Shaping a minibinder against a Sel1 repeat protein

How can a small protein grip a surface that is partly oily and partly charged? The target, a Sel1 repeat protein from Providencia, offers helices and loops where methionines, leucines and aromatic rings lie beside acidic side chains. Covering the oily groups is generally favorable, but covering a charge costs it its water. Nothing here comes from measurement: structures and outcomes alike are computed.

Target sequence: MTSLFKKLQRFLGVTSPDLLPLNELMLNAKSGDAQAQYQIATLYDVGEGVEEDEAKAIEWYLKAATQGHSQAQYMMGMMCETSEHLSIESHRALEWFLKSAAQGNSDALGHLEAIGYSNKK

Starting binder, 88 residues: MSEEELEELRELLRKLSDQQLFWVFRLVLKEMRRGKFDEEDKEIVRRGAVILVFSEPSPEEKEELIEDFLEAFKRFMEFVEEEEAEES

Computed backbone of the complex, before any changes:
Amino acid sequence: MTSLFKKLQRFLGVTSPDLLPLNELMLNAKSGDAQAQYQIATLYDVGEGVEEDEAKAIEWYLKAATQGHSQAQYMMGMMCETSEHLSIESHRALEWFLKSAAQGNSDALGHLEAIGYSNKK
Amino acid sequence: MSEEELEELRELLRKLSDQQLFWVFRLVLKEMRRGKFDEEDKEIVRRGAVILVFSEPSPEEKEELIEDFLEAFKRFMEFVEEEEAEES
């Protein structure tokens, strides 16, 4: 086991094998907790504790992003640019990046700059 | 992969935020899952992605994540090269 695995265990509790209690996280997400919604989305995105499902990941990212979660807004922008599940929505990527950047998210600012969005309106 | 290419990749990954690094781990993991590549290395990359979101790693811890990822990625590139050679 790598030291990174021990670090995850320590962060979530030193001796608990159920450090990611999916049921509790899901309850918080369903009750409207935007951070929990973002976290649930990432679990579906990589298949941790659940079967990988990009469509479900996008659904949860969207819920967090519509509540103003800036990292979820950045992820929605990335998903709009790249995901087959959002190909018809690709024009909306800029809207998500702008919302995230407006909150000071440096990743969204950097991405806008990298794609050539430099015009102020 | 040459040692020079690995060092260039390492330096690029060091400049990324946790969220950008999560995106990279995620993309590579999805590529690893397209075939029969080693499950332990897939798990290393998946766990690293989770740590980036849930744990806010220190710079030293982030260096460890990057090194573990690069080792798995190097083995993945070797796996891809071996499959291409067997198909020829």
């Amino acid at each position: 086991m790598t030291s990174l695995f021990k670090k995850l265990q320590r962060f979530l509790g030193v001796t608990s094998p159920d450090l990611l209690p999916l049921n509790e996280l899901m309850l918080n997400a369903k009750s409207g907790d935007a951070q929990a919604q973002y976290q649930i989305a990432t679990l579906y995105d990589v298949g941790e504790g659940v079967e990988e499902d990009e469509a479900k990941a996008i659904e949860w990212y969207l819920k967090a992003a519509t509540q103003g979660h800036s990292q979820a807004q950045y992820m929605m922008g990335m998903m709009c640019e790249t995901s087959e599940h959002l190909s018809i929505e690709s024009h909306r990527a800029l809207e998500w990046f702008l919302k995230s950047a407006a909150q000071g998210n440096s990743d969204a600012l950097g991405h806008l700059e990298a794609i050539g969005y430099s015009n102020k309106k | 992969m040459s040692e020079e290419e690995l060092e260039e990749l390492r330096e690029l990954l060091r400049k990324l935020s946790d969220q950008q690094l999560f995106w990279v781990f995620r993309l590579v993991l999805k590529e690893m899952r397209r075939g029969k590549f080693d499950e332990e290395d897939k798990e290393i990359v998946r766990r690293g992605a989770v740590i980036l979101v849930f744990s806010e790693p220190s710079p030293e811890e982030k260096e460890e994540l990057i090194e573990d990822f690069l080792e798995a990625f190097k083995r993945f590139m070797e796996f891809v090269e071996e499959e291409e050679a067997e198909e020829s």

Each round makes one or more replacements in the baseline, the best design so far. Replacements always refer to the binder, and they carry forward only when a variant becomes the new baseline.

What happens to predicted affinity when R46K is introduced? It rises. In binder helix 3, the arginine touches target V46, hydrogen-bonds to the backbone of target G47 and forms a salt bridge with target E48. Lysine gives up the hydrogen bond but keeps the rest and also lies against E48. That closer fit may help, though binder helix 4 loses contacts and the gain is not fully explained. This becomes the baseline.

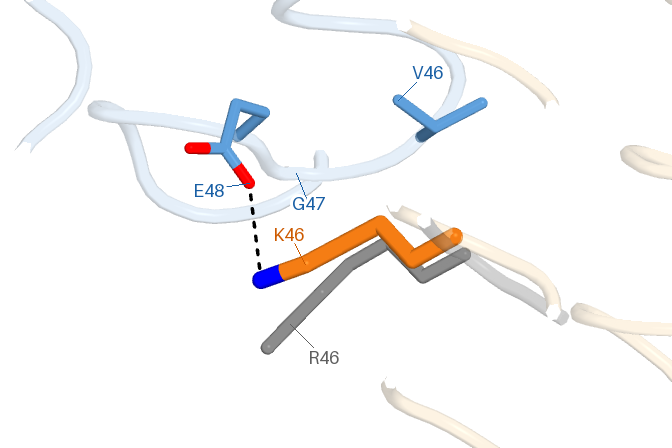
R46K beside target V46, G47 and E48, with the old side chain gray, the new one orange and target residues blue. Each close-up shows one of several predicted models, with close polar atoms joined by dashes; some don't hold up in repeat predictions, and the text doesn't count them.

If D41L were made, would you expect a stronger or weaker binder? Neither; the prediction is comparable. This helix 3 position makes no lasting target contact as aspartate or leucine, so the added oily surface has nothing on the target to cover.

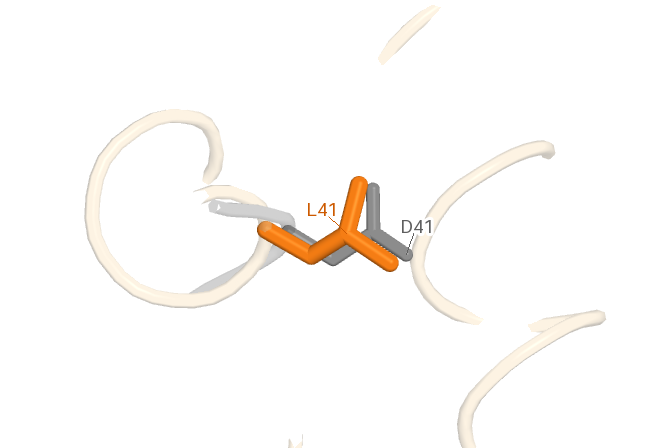
D41L, with no target residue close enough to draw.

Could you say whether the binder is predicted to attach better after W23P? No, it attaches far less well. The tryptophan in helix 2 covers target M75, M78, M79 and T82. Proline reaches only target Y74, and the binder shifts. Methionines mold well around a broad ring, so losing that fit is a likely cause; proline may also distort the helix.

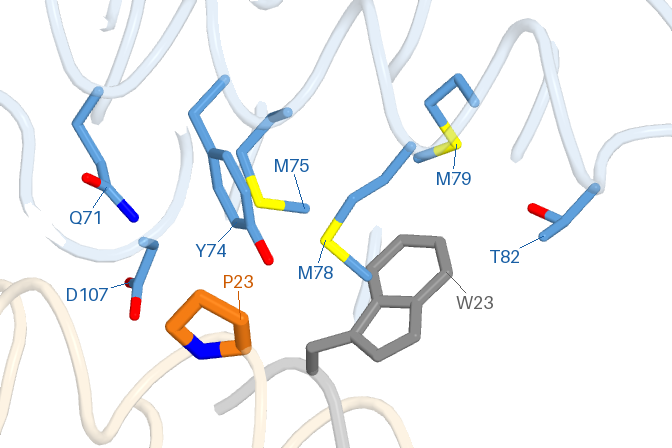
W23P with target Y74, M75, M78, M79 and T82.

Does E61Q help or harm predicted binding? Neither, really. In this baseline the helix 4 glutamate has no steady partner on the target, and glutamine finds none, so removing the charge appears to matter little.

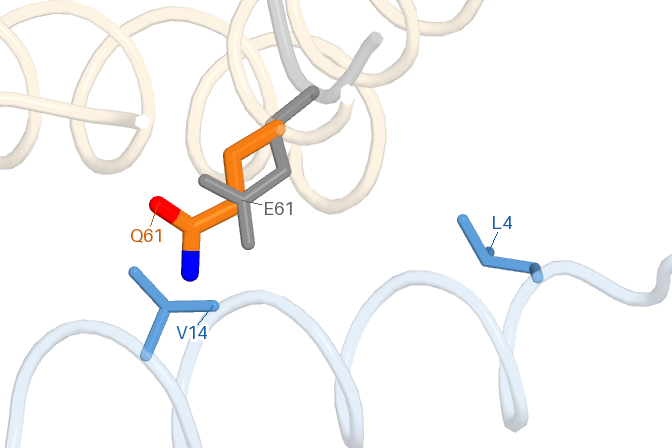
E61Q near target L4 and V14.

If the binder carried R33H/F54L/E64S/D68E, would its modelled binding get stronger? No, it would weaken greatly. Binder R33 hydrogen-bonds to the backbone of target V46 and pairs with target E52, whereas histidine only grazes V46. Leucine at binder 54 trades target L25 and L43 for Y38 and T42, and the two helix 4 positions lose marginal contacts. The binder shifts, and no single replacement can be blamed.

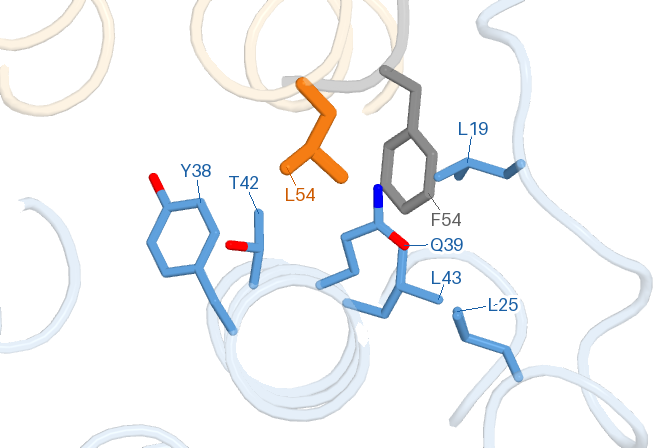
F54L with target L19, L25, Y38, Q39, T42 and L43.

What happens to computed affinity with F22L/L29E/K30A/F54Y? It falls steeply, and no reliable bound arrangement emerges. In the baseline, binder F22 and L29 both rest on target V46, binder K30 pairs with target D45, E52 and E54, and binder F54 sits among target leucines. A smaller side chain, an added acid, a lost positive charge or an extra hydroxyl could each contribute.

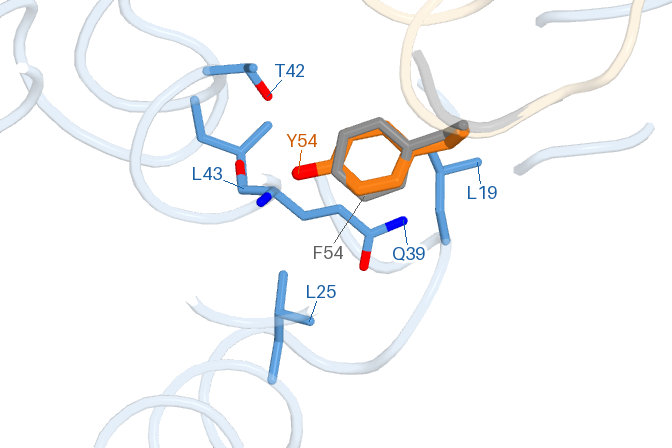
F54Y laid onto the baseline pose, with target L19, L25, Q39, T42 and L43.

Would K46V give a stronger or weaker binder in the model? Neither; it is much as before. Valine still touches target E48, but loses the salt bridge and the contact with target V46. An unfavorable approach of binder E43 to target E48 also disappears, perhaps offsetting the loss. A positive charge seems optional here, and the baseline keeps lysine.

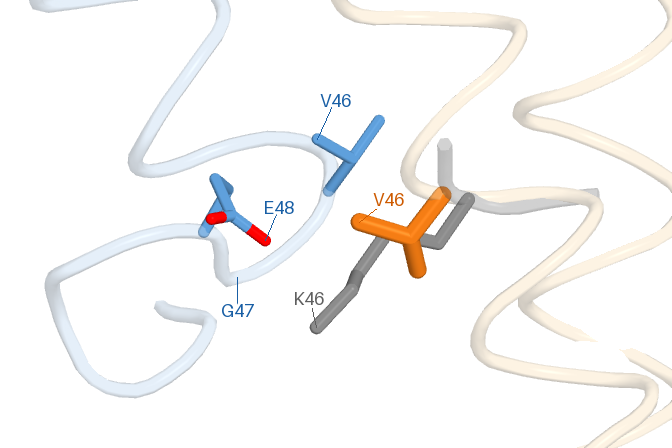
K46V beside target V46, G47 and E48.

After R26F, is the binder expected to attach better? No, far less well, with no trustworthy placement on the target. The helix 2 arginine forms salt bridges with target D45 and E54 while brushing target M79. Phenylalanine could suit the methionine, but would presumably leave both acids without this partner.

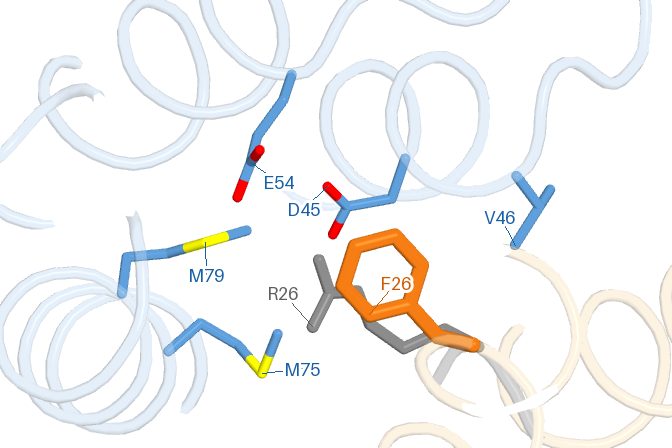
R26F with target D45, V46, E54, M75 and M79.

Does E11K/L12R/F54H/S55Y help or harm predicted binding? It helps. Histidine at binder 54 keeps the phenylalanine's contacts with target L19, Q39 and L43, loses L25, and adds a hydrogen bond to target T42. In the following loop, tyrosine reaches target L12 and L19, where serine made no steady contact. Binder positions 11 and 12, in helix 1, stay clear of the target. The new hydrogen bond and oily contact are plausible sources of the gain, though this round cannot separate them. All four replacements enter the baseline.

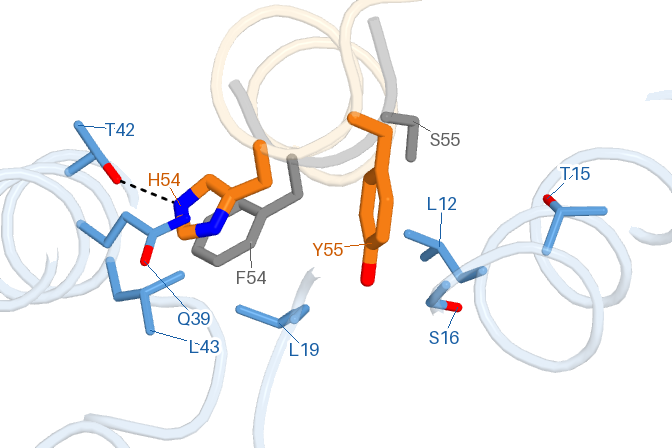
F54H/S55Y with target L12, T15, S16, L19, Q39, T42 and L43.

If the binder carried E39K, would its predicted binding get stronger? No, it would stay about the same. Neither side chain at this helix 3 position engages the target. Binder R47 and E64 pick up contacts near the start of the target chain, without evident benefit.

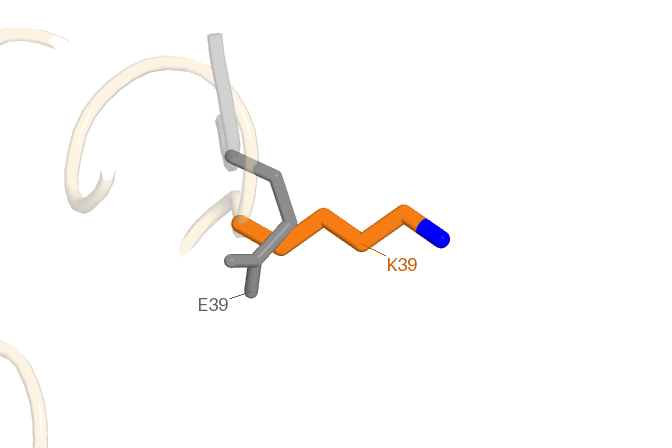
E39K, with no target residue within drawing range.

What happens to modelled affinity when W23P is introduced into this baseline? It falls sharply. Proline touches target Y74 and M75 but leaves target M78, M79 and T82, and binder K30 loses its salt bridge to target E54. The updated baseline seems just as dependent on the tryptophan.

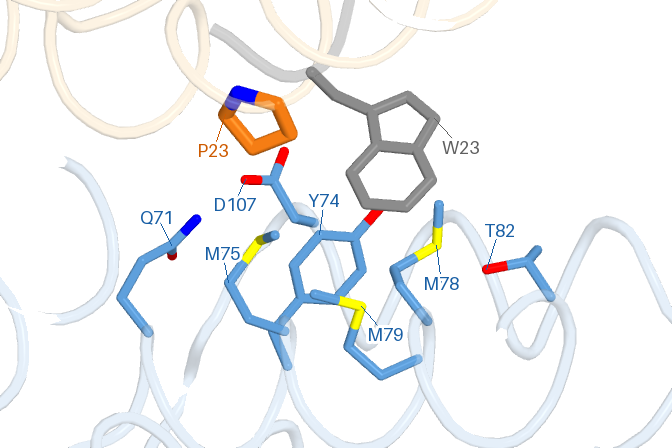
W23P among target Y74, M75, M78, M79 and T82.

If Q19D were made, would you expect a stronger or weaker binder? Weaker, by the prediction. The helix 2 glutamine hydrogen-bonds to target Y38 and lies against target Y74 and M75. The shorter aspartate keeps the hydrogen bond, but exchanges that packing for target Q71 and brings a negative charge near target D107. Repulsion and poorer packing probably both count.

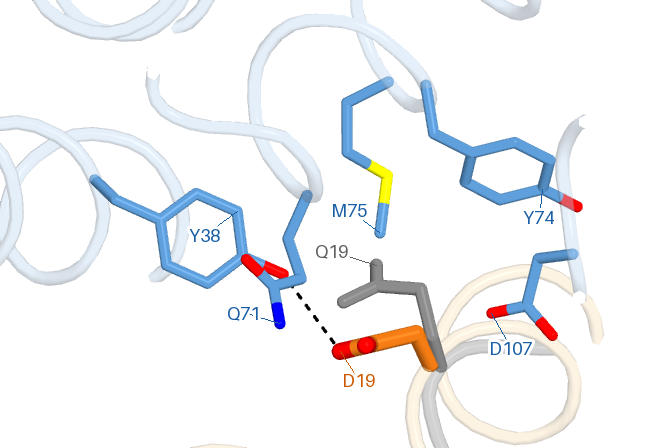
Q19D with target Y38, Q71, Y74, M75 and D107.

Is the binder predicted to attach better after R33A/Y55P/E61D/D68H? No, it attaches less well. Alanine loses the arginine's hydrogen bond to the backbone of target V46, and proline leaves target L12 and L19 for P17 and D18. Binder K46 also loses its salt bridge. New contacts from binder D61 to target T15 and from binder H68 to target K7 apparently do not compensate.

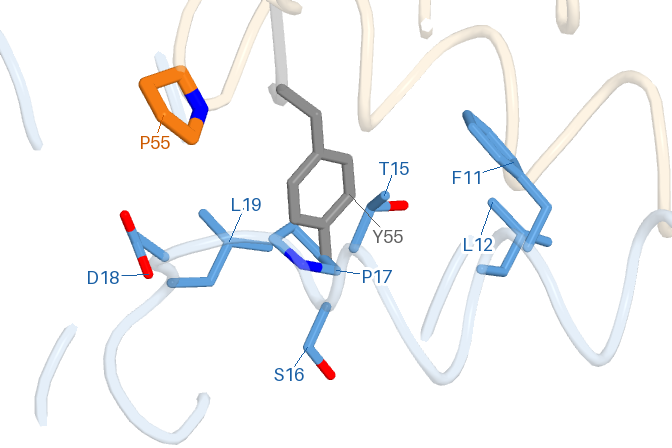
Y55P with target L12, P17, D18 and L19.

Does Q19D/W23P/I44V/Y55G help or harm computed binding? It harms it greatly. Aspartate slips from target Y38 to Q71, proline abandons target M78, M79 and T82, and glycine releases target L12 and L19. Binder position 44 has no steady contact either way. Since W23P alone causes a large predicted loss, it could account for much of this one.

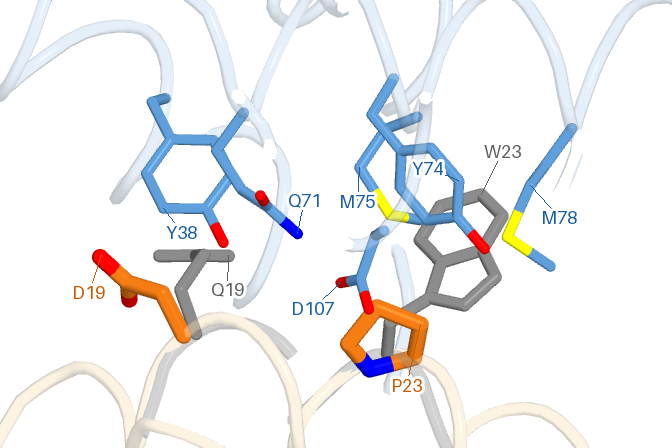
Q19D/W23P, the old binder laid onto the new pose, with target Y38, Q71, Y74, M75, M78 and D107.

If the binder carried W23T/R33F/E43S/R75Y, would its predicted binding get stronger? No, it would be far weaker. Threonine leaves the methionine patch and merely skims target Y74. Phenylalanine at binder 33 replaces a hydrogen bond with packing on target V46 and E52, serine removes the charge near target E48, and tyrosine reaches target M1. Threonine is gentler on a helix than proline, which hints that the missing ring itself matters, although the other replacements cloud the comparison.

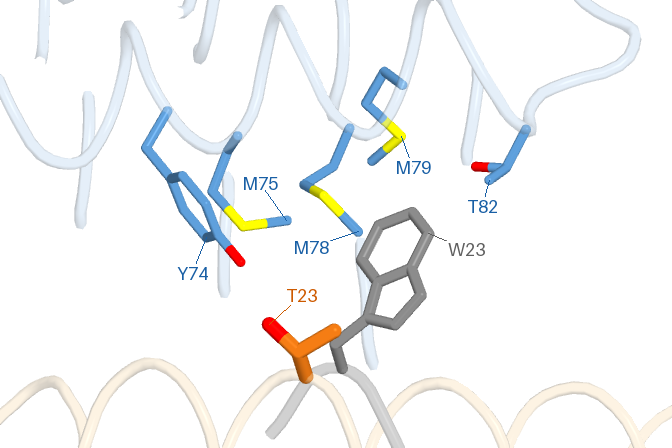
W23T with target Y74, M75, M78, M79 and T82.

What happens to expected affinity with Y55G alone? It falls. Glycine cannot cover target L12 and L19 as tyrosine does, and nearby binder V53 and H54 lose contact with target T42 and L43, respectively. This single replacement suggests that the tyrosine contributes in its own right, perhaps also by steadying the end of helix 3.

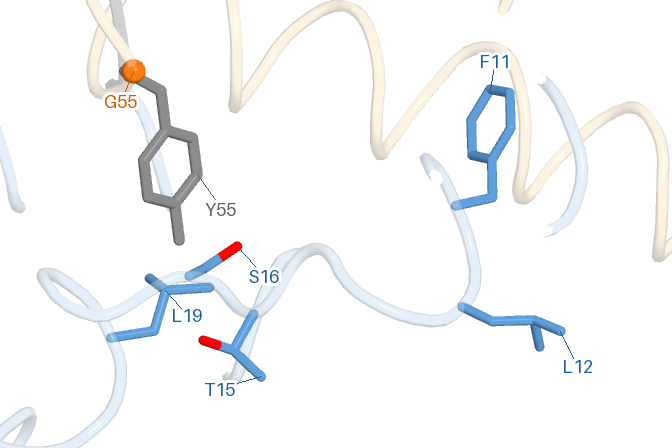
Y55G with target F11, L12, T15, S16 and L19.

Would R26Q/K30M/H54R/E61Q make a stronger or weaker binder in the model? Much weaker, and the complex cannot be placed with confidence. The first two replacements remove the positive charges facing target D45, E52 and E54, a likely cause. The others put a long charged chain where histidine meets target T42 and L43, and neutralize a glutamate resting on target F11; their shares are unknown.

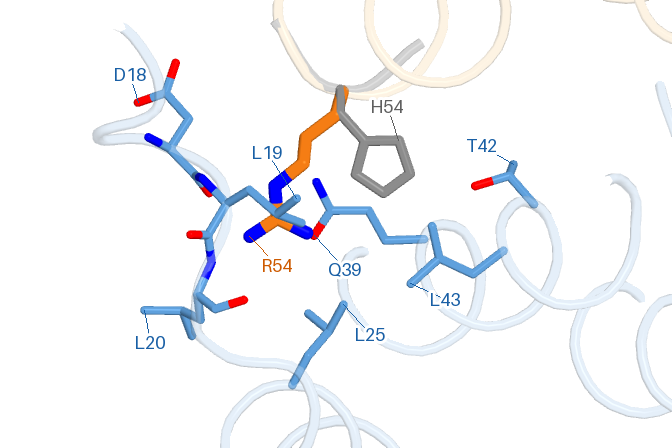
H54R laid onto the baseline pose, with target L19, L25, Q39, T42 and L43.

After R26M, is the binder predicted to attach better? No, far less well, and its position becomes uncertain. Methionine is long and flexible like arginine, but cannot form the salt bridges to target D45 and E54. Together with R26F, this points to the charged, hydrogen-bonding tip as what the site needs.

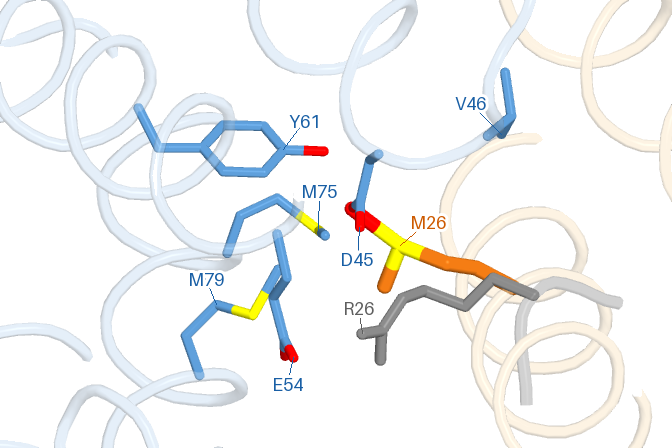
R26M with target D45, V46, E54, Y61, M75 and M79.

Does F22A/E43Q/K46H/E61S help or harm modelled binding? It harms it severely, leaving no dependable bound structure. Alanine removes the ring that spans target T42, V46 and M75, while the other replacements alter side chains near target E48 and F11. Binder positions 46 and 61 tolerate earlier single replacements, so suspicion falls on F22A, though it is never tested alone.

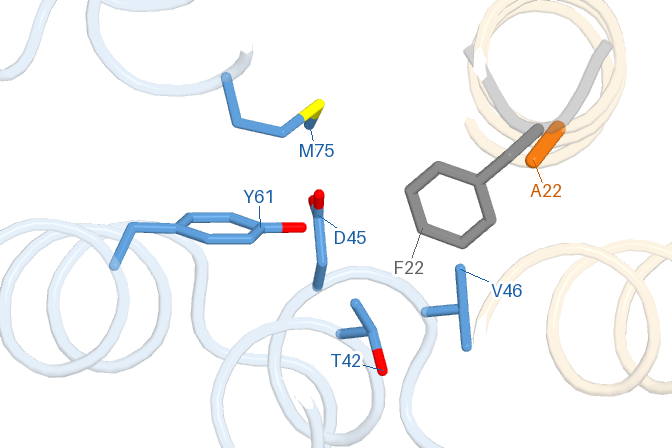
F22A laid onto the baseline pose, with target T42, D45, V46, Y61 and M75.

The best design overall carries E11K/L12R/R46K/F54H/S55Y. It is predicted to bind far better than the starting binder, and its interface is modelled with confidence.

Final binder: MSEEELEELRKRLRKLSDQQLFWVFRLVLKEMRRGKFDEEDKEIVKRGAVILVHYEPSPEEKEELIEDFLEAFKRFMEFVEEEEAEES

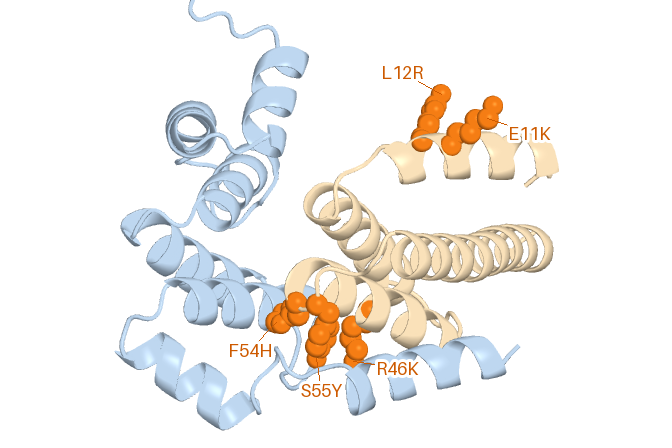
The final complex, target pale blue and binder pale orange, with side chains that differ from the start as orange spheres.

For this target, the predictions favor a helix 2 that matches each patch it crosses. The clearest requirements are a broad aromatic at binder 23, over the target's methionines, and arginine at binder 26, against target D45 and E54. Neutral glutamine suits binder 19 better than aspartate. Binder F22 and L29 on target V46, K30 among the target's acids, and R33 at the backbone of target V46 also look worth keeping, though they are replaced only in groups.

At the end of helix 3, the predictions favor tyrosine at binder 55 over target L12 and L19, accompanied by histidine at 54, whose separate contribution is untested. Lysine or valine serves at binder 46, while the replacements tried singly at 39, 41 and 61 make little difference. Avoid proline or a small side chain at 23, uncharged oily residues at 26, an acid near target D107, and stripping the ring from 55.